# An antibody Fv against a DUF1971 protein

The target is a DUF1971 domain-containing protein from an uncultured Tateyamaria species. Its site spans neighbouring strands, nearby loops and a short helix.

Target sequence: MPATRSLPNGVEKYAESPLFAAGKVPESLQKSHSTKSGTYARLVVTAGQVQYFLVGESTRVATINVGDTFVILPMEKHFVQVTDDAEFYLEFCR

Starting Fv: VH: EVQLVESGGGLVQPGGSLRLSCAASGFTISSYYMHWVRQAPGQGLEWVAYISLVYEYTSYADSVKGRFTISADTSKNTAYLQMNSLRAEDTAVYYCARENNDDDPYASGPGIGYWGQGTLVTVSS VL: DIQMTQSPSSLSASVGDRVTITCRASQSIYNYLAWYQQKPGKAPKLLIYSATTLQSGVPSRFSGSRSGTDFTLTISSLQPEDFATYYCQQNLHRNQQITFGQGTKVEIK

Co-folded model of the target and the binder:
């Protein structure tokens, strides 16, 4: 899976999640889930690393480092795992 | 119709405990950020806590951290505020409130569109 | 920790006046700012969210604006029912704290 994906033209941020730290990442984010139709998200890493697991016929993995952002596509089934020092938040876009 | 009904307020001595309830109707609390906001007599609004059930995430104002616990029971569609080690400065009307979210339980940001009428907590010797 | 400083603390105005209330954030909160109206003995009512978006059912005489960390609530033509206290609130959840300004009491002359 490519490490970068871009938002379509005209898609803008409208909301954010809380800042999540290792040890406090919600179980819902660590189990297979998806965003709703029409909603993109950007995963923004502020410390450590986050691994994004794309669930499908085979599971694909992207590693996201500090300074990287990663676009989550609408209805994409996924989960995340993080390093012990990780911090990240989500930007919701439509 | 969205409604929030607080209960459990009353008179309590310093050092005591009290549990507030917020019965919600017209929506499912698991899909929203739920807040407690308080207002001491003659004073401004002070945010106390929020919970997101989708994230299983809570946050607290520094003035109450370690003493207050926000929680929810989805089977009763009810949020709670457990208040321990109460102090005189905790005297206030406590409002339960719900954020708007455009049907996106993961998102935040739009503002607090629905409020209960509040329940009075008085901490006095 | 983000502080919200409202100005003025109170004001008096006549029906029909243009009223401006300001709120300054101690650091960037982007557009994550809401304005509330509260009348005595009542719960707060959301007027504006996302700095400029009018909540459904709120009269169009209310408007919000943003310049950097400075936010403004304007009442274009004050009405008798606008006697109330107004609060700004930052709602940037990534900071994990929610903060209200101290309030502005608007009195009708």
């Amino acid at each position: 899976m490519p490490a970068t994906r871009s938002l379509p033209n005209g898609v803008e941020k409208y909301a954010e999640s809380p800042l999540f730290a290792a040890g406090k990442v919600p179980e819902s984010l660590q189990k297979s889930h998806s965003t709703k139709s029409g909603t993109y998200a950007r995963l923004v890493v502020t410390a450590g690393q986050v691994q994004y697991f794309l669930v499908g016929e085979s599971t694909r993995v992207a590693t996201i480092n500090v300074g990287d952002t990663f676009v989550i596509l609408p209805m994409e089934k996924h989960f995340v795992q993080v390093t012990d020092d990780a911090e990240f938040y989500l930007e919701f876009c439509r | 119709e969205v409604q929030l009904v607080e209960s459990g307020g009353g008179l309590v001595q310093p050092g005591g405990s009290l549990r507030l309830s917020c019965a919600a109707s017209g929506f499912t609390i698991s899909s929203y950020y739920m807040h407690w906001v308080r207002q001491a007599p003659g004073q401004g609004l002070e945010w106390v806590a929020y919970i997101s059930l989708v994230y299983e995430y809570t946050s607290y104002a520094d003035s109450v951290k370690g003493r207050f616990t926000i929680s929810a029971d989805t089977s009763k569609n009810t949020a709670y505020l457990q208040m321990n080690s109460l102090r005189a400065e905790d005297t206030a009307v406590y409002y339960c409130a719900r954020e708007n979210n455009d049907d996106d339980p993961y998102a935040s940001g739009p503002g607090i569109g629905y409020w209960g009428q509040g329940t009075l907590v008085t901490v006095s010797s | 920790d983000i502080q919200m400083t409202q100005s003025p603390s109170s004001l008096s105005a006549s029906v029909g006046d243009r009223v401006t209330i300001t709120c300054r954030a101690s650091q960037s909160i982007y557009n994550y700012l809401a304005w509330y109206q509260q009348k005595p003995g009542k719960a707060p009512k959301l007027l504006i969210y996302s700095a400029t978006t009018l909540q459904s059912g709120v009269p169009s005489r209310f408007s919000g604006s943003r310049s950097g960390t400075d936010f403004t609530l304007t009442i274009s033509s004050l009405q008798p029912e606008d006697f109330a206290t107004y609060y700004c609130q930052q709602n940037l959840h990534r900071n994990q704290q929610i903060t209200f300004g101290q309030g502005t009491k608007v009195e009708i002359k």

All structures and outcomes here are computed predictions, untested by experiment. H: and L: mark the heavy and light chains, numbered sequentially rather than by an antibody scheme; residues without a prefix are the target's.

At the start, CDR-H2 covers P18 and F20, CDR-H3 reaches Y14, F92 and R94, and the light chain lies along K13 to L19. Each mutant is compared with the working design, the best so far.

## Aromatic rings of CDR-L1 and CDR-H2

We begin with L:Y32F, which takes the hydroxyl off a CDR-L1 ring lying against A15 and E16. The mutant comes out ahead in the prediction and becomes the working design. The ring now touches K13 and Y14 too, although H:D104 loses its hydrogen bond to Y14. Perhaps the less polar ring settles more easily along this strand.

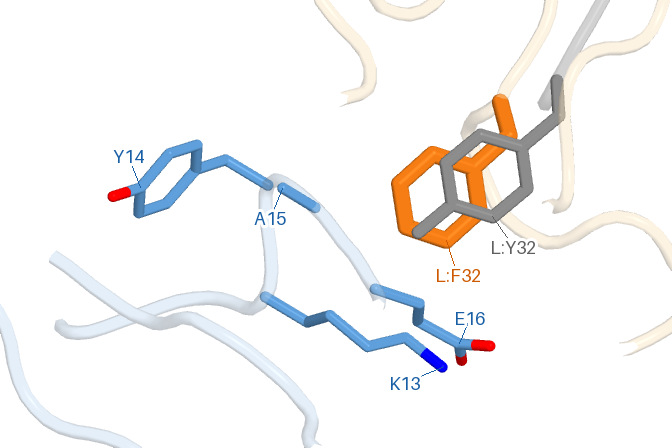
L:Y32F beside K13 to E16, with the old side chain gray, the new one orange and target residues blue. Throughout, dashed lines are the polar contacts of just the one model drawn; the text goes by what most predictions agree on, which may be fewer bonds.

H:Y50F makes the same change in CDR-H2, where the tyrosine only grazes P18. The score is about level, so we keep tyrosine. Phenylalanine makes no lasting contact, suggesting that the light touch matters little.

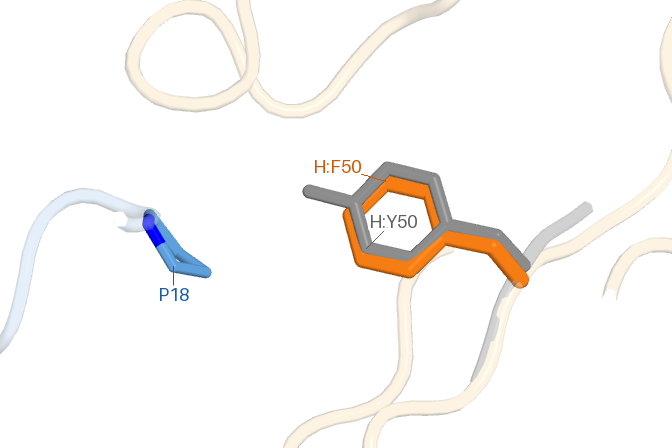
H:Y50F near P18.

Now take H:Y55R, H:Y57W, L:Y30D and L:R94N together. Both heavy-chain tyrosines cover P18 and F20, L:Y30 rests on K13, and L:R94 in CDR-L3 pairs with E16 and hydrogen-bonds to Y89. This mutant is predicted to bind far worse. It has no reliable placement, plausibly because ring packing and a salt bridge are disturbed at once.

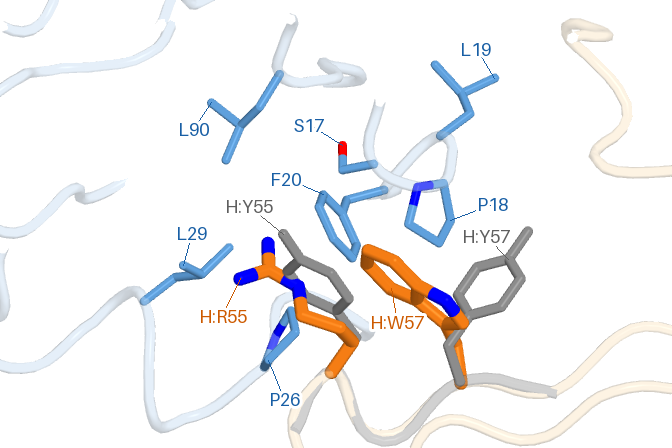
H:Y55R and H:Y57W laid onto the earlier pose, near P18, F20 and L29.

## CDR-H3 and its neighbours

The next mutant combines H:Y55L, H:Y106K, H:S108A and L:F32L. H:Y55 spans the P18 patch, H:Y106 touches L29 and F92, H:S108 hydrogen-bonds to the E16 backbone, and L:F32 lines the strand. It falls far behind in the prediction, with its position uncertain. Removing three rings and a hydroxyl probably strips away too much contact.

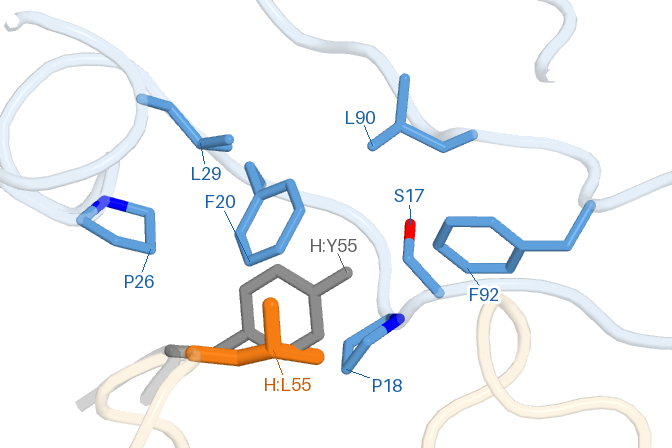
H:Y55L near P18, F20, L29 and F92.

What about larger side chains, with H:D102Y, H:A107F, L:F32W and L:L92R? H:D102 forms a salt bridge with the target's R94, H:A107 sits against Y14 and F92, and L:F32 and L:L92 both meet E16. The mutant is inferior by the score, and no dependable pose emerges. Crowding or the missing acid could be responsible.

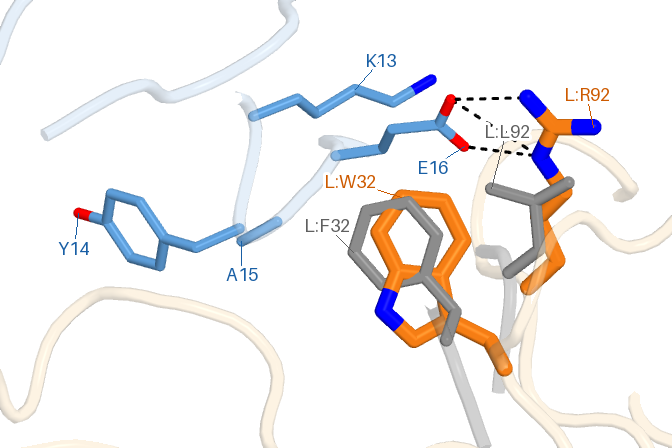
L:F32W and L:L92R beside K13 to E16.

## The light chain along K13 and E16

L:N31K lengthens a CDR-L1 residue that has no lasting hold on the target. The mutant is predicted to bind better, and we carry it forward. Lysine just brushes K13 and Y14. Its reach may help, but such faint contacts hardly explain the gain.

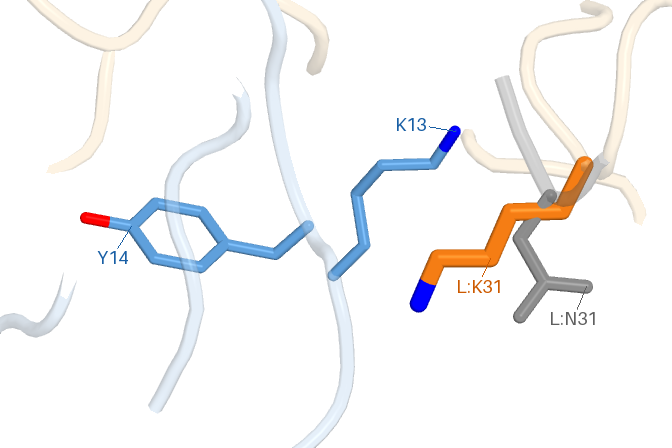
L:N31K near K13 and Y14.

Then come L:Y30D, L:K31S, L:F32Y and L:N95S. The first three residues line the K13 strand, while L:N95 makes no regular contact. The combination comes out behind in the prediction. L:D30 gains a salt bridge with K13 but sits near the like-charged E16, and neither L:S31 nor L:Y32 keeps contact with Y14. Undoing both earlier gains may outweigh the new bridge.

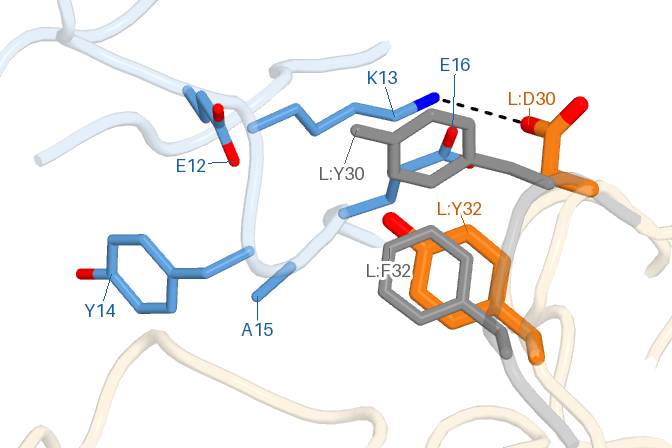
L:F32Y and L:Y30D beside E12 to E16.

Consider H:Y50D, H:D102E, L:Y30F and L:H93A. The old residues respectively graze P18, pair with R94, rest on K13 and skim E16 to L19. By the score, this mutant is far inferior. L:F30 still meets K13 and L:A93 touches E16, but neither new acid holds the target. The lost salt bridge may contribute, as may a charge placed near the nonpolar P18.

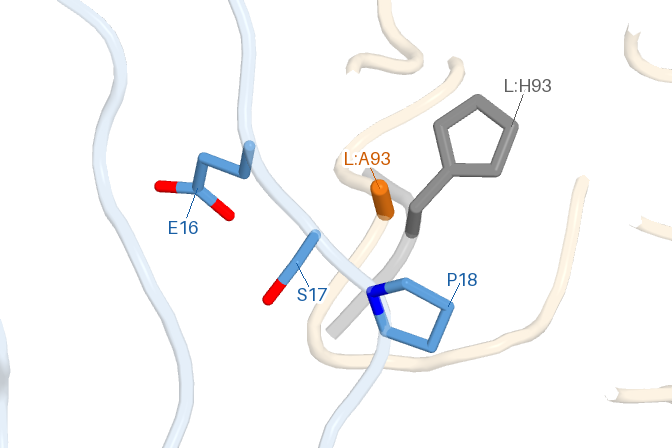
L:H93A near E16, S17 and P18.

## The P18 patch and the CDR3 loops

Next we have H:Y33D, H:Y55W, H:Y57T and H:A107H. All three tyrosines touch P18, and the alanine meets Y14 and F92. Predicted binding is much worse. H:W55 reaches L90 and F92, but H:D33 and H:T57 lose P18, H:H107 loses F92, and the bridge to R94 disappears. One larger ring apparently cannot make up for those losses.

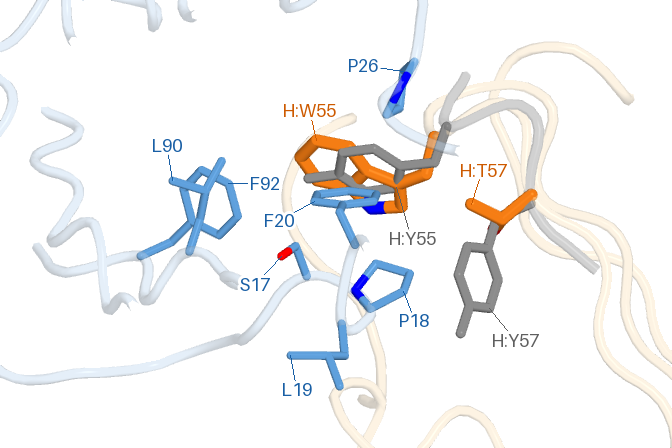
H:Y55W and H:Y57T near P18, F20, L90 and F92.

Another mutant carries H:D102E, H:G109T, L:T52S and L:H93K. The aspartate pairs with R94, the histidine skims E16 to L19, and the other two have no stable contact. It is superior by the score and becomes the working design. This time H:E102 keeps the salt bridge, so glutamate's fit seems to depend on its surroundings. H:T109 grazes Y14, and L:K93 lies against E16 and S17. A positive charge may suit that acidic neighbour, though no mutation can be credited alone.

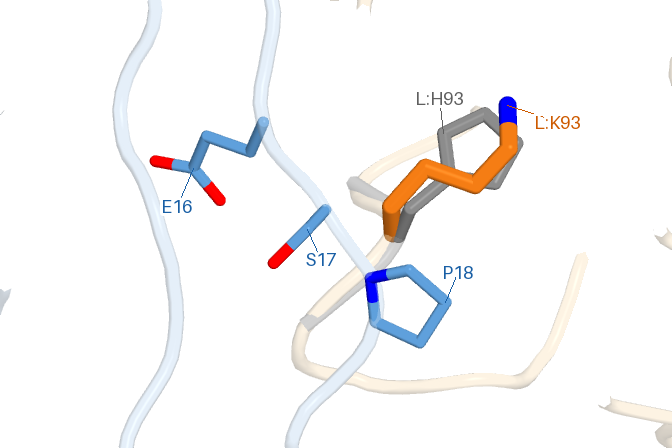
L:H93K near E16, S17 and P18.

L:L92N puts a polar amide in place of a CDR-L3 leucine that scarcely reaches E16. Predicted binding is essentially unchanged, and leucine stays. Asparagine touches E16 just as lightly, so this position probably contributes little.

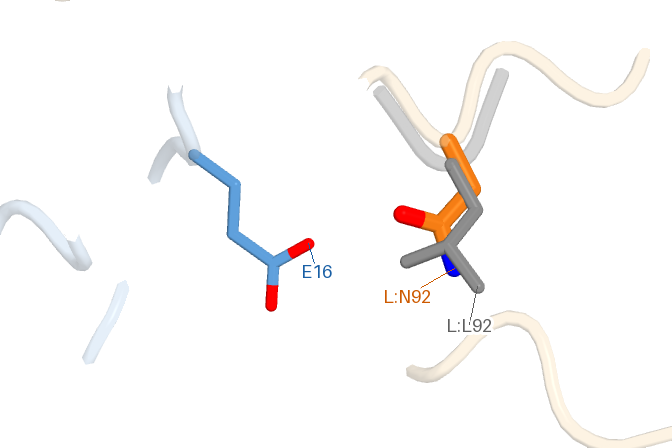
L:L92N near E16.

Now we try H:Y50R, H:V54S, H:E102M and L:R94V. H:Y50 brushes P18, the H:V54 backbone hydrogen-bonds to S28, and the two charged residues pair with R94 and E16 respectively. The mutant lands far behind in the prediction, without a trustworthy pose. Removing the binder's half of both salt bridges is a likely cause.

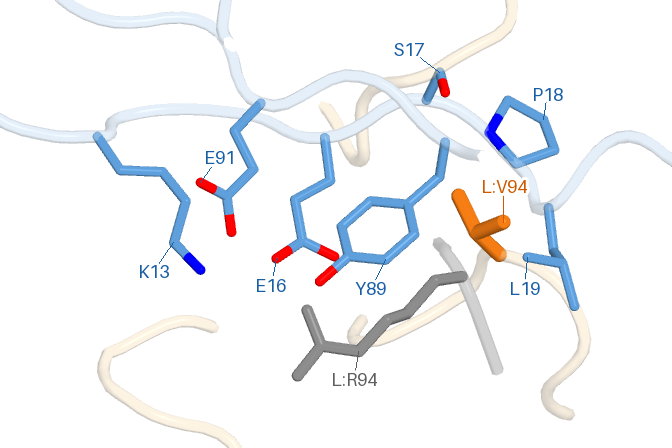
L:R94V laid onto the earlier pose, near K13, E16, Y89 and E91.

## The rim and the heavy-chain contacts

H:I29V, H:S31N, L:T53S and L:Q96P change peripheral residues, of which only L:Q96 touches the target, faintly, at L19. The mutant comes out ahead in the prediction, and we keep all four mutations. None of the new residues makes a persistent contact, and L:Y30 loses a hydrogen bond to the K13 backbone. The contacts do not explain this gain.

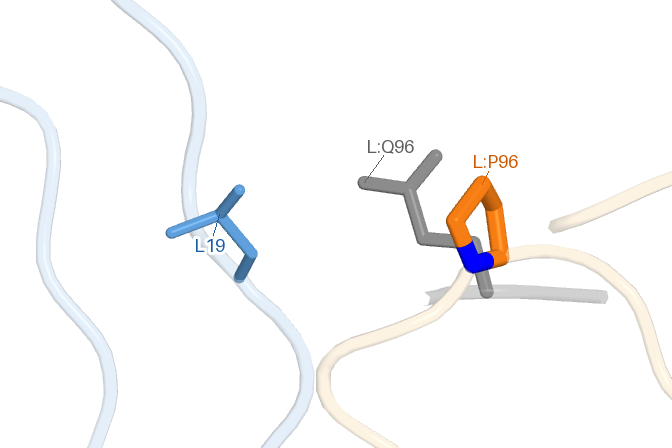
L:Q96P near L19.

H:Y57N replaces a CDR-H2 ring that covers both P18 and F20. This single mutant is predicted to bind far worse. Asparagine keeps P18 but loses F20, suggesting that a small polar side chain cannot cover enough of this nonpolar patch.

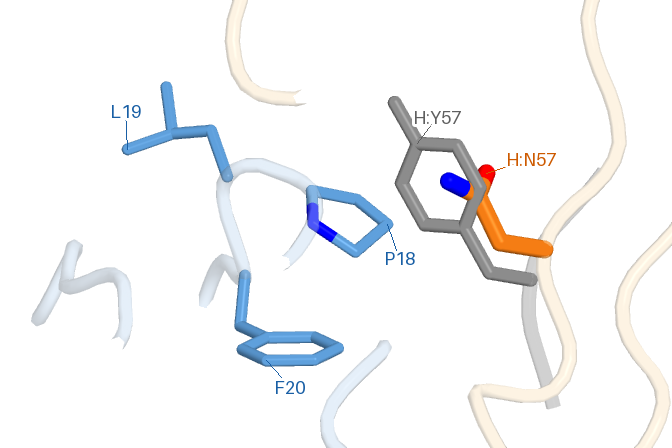
H:Y57N beside P18, L19 and F20.

Take H:Y33L, H:D103F, H:D104A and L:L92W. H:Y33 skims S17 and P18, both aspartates lie by K36, and L:L92 grazes E16. The result is far inferior by the score, with no convincing placement. Losing two acids beside a lysine may hurt, as may the added bulk.

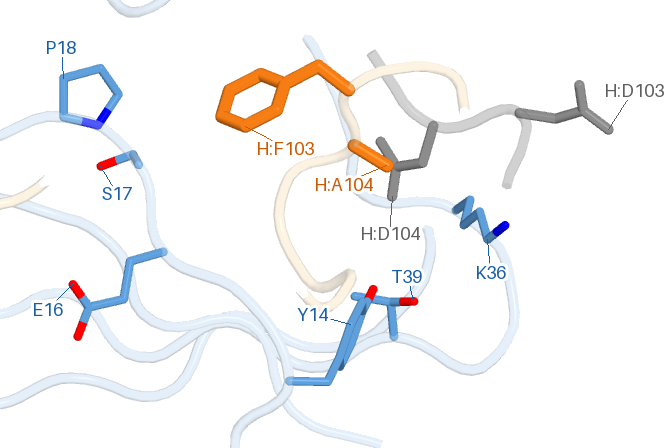
H:D104A and H:D103F laid onto the earlier pose, near Y14, K36 and T39.

## What this target wants

The best design carries H:I29V, H:S31N, H:D102E, H:G109T, L:N31K, L:Y32F, L:T52S, L:T53S, L:H93K and L:Q96P. It is predicted to bind far better than the start, with a confidently modelled interface.

Final Fv: VH: EVQLVESGGGLVQPGGSLRLSCAASGFTVSNYYMHWVRQAPGQGLEWVAYISLVYEYTSYADSVKGRFTISADTSKNTAYLQMNSLRAEDTAVYYCARENNEDDPYASTPGIGYWGQGTLVTVSS VL: DIQMTQSPSSLSASVGDRVTITCRASQSIYKFLAWYQQKPGKAPKLLIYSASSLQSGVPSRFSGSRSGTDFTLTISSLQPEDFATYYCQQNLKRNPQITFGQGTKVEIK

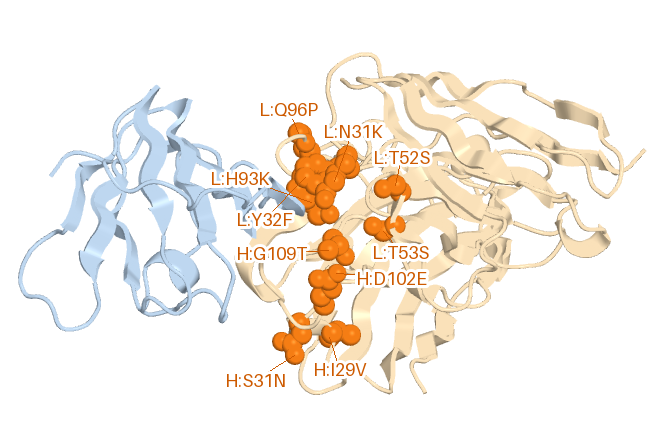
The final complex, with the target pale blue, the binder pale orange and side chains that differ from the start as orange spheres.

The predictions favor tyrosines at H:55 and H:57 over P18 and F20, with the clearest evidence for H:Y57. Along K13 to E16, they favor phenylalanine at L:32 and lysine at L:31. Both preferences rest on single mutations.

The remaining advice comes from combined mutations and modelled contacts, so it is less certain. Keep an acid at H:102 facing the target's R94, acids near K36, and L:R94 pairing with E16 and E91, with L:K93 alongside. Keep H:Y106 and the small H:A107 against F92, and the hydrogen bonds from H:V54 and H:E56 to the helix at E27 and S28.

Conservative changes at the rim are tolerated in the predictions. Avoid shrinking the rings over P18 and F20, removing salt-bridge partners, or adding several bulky side chains at once.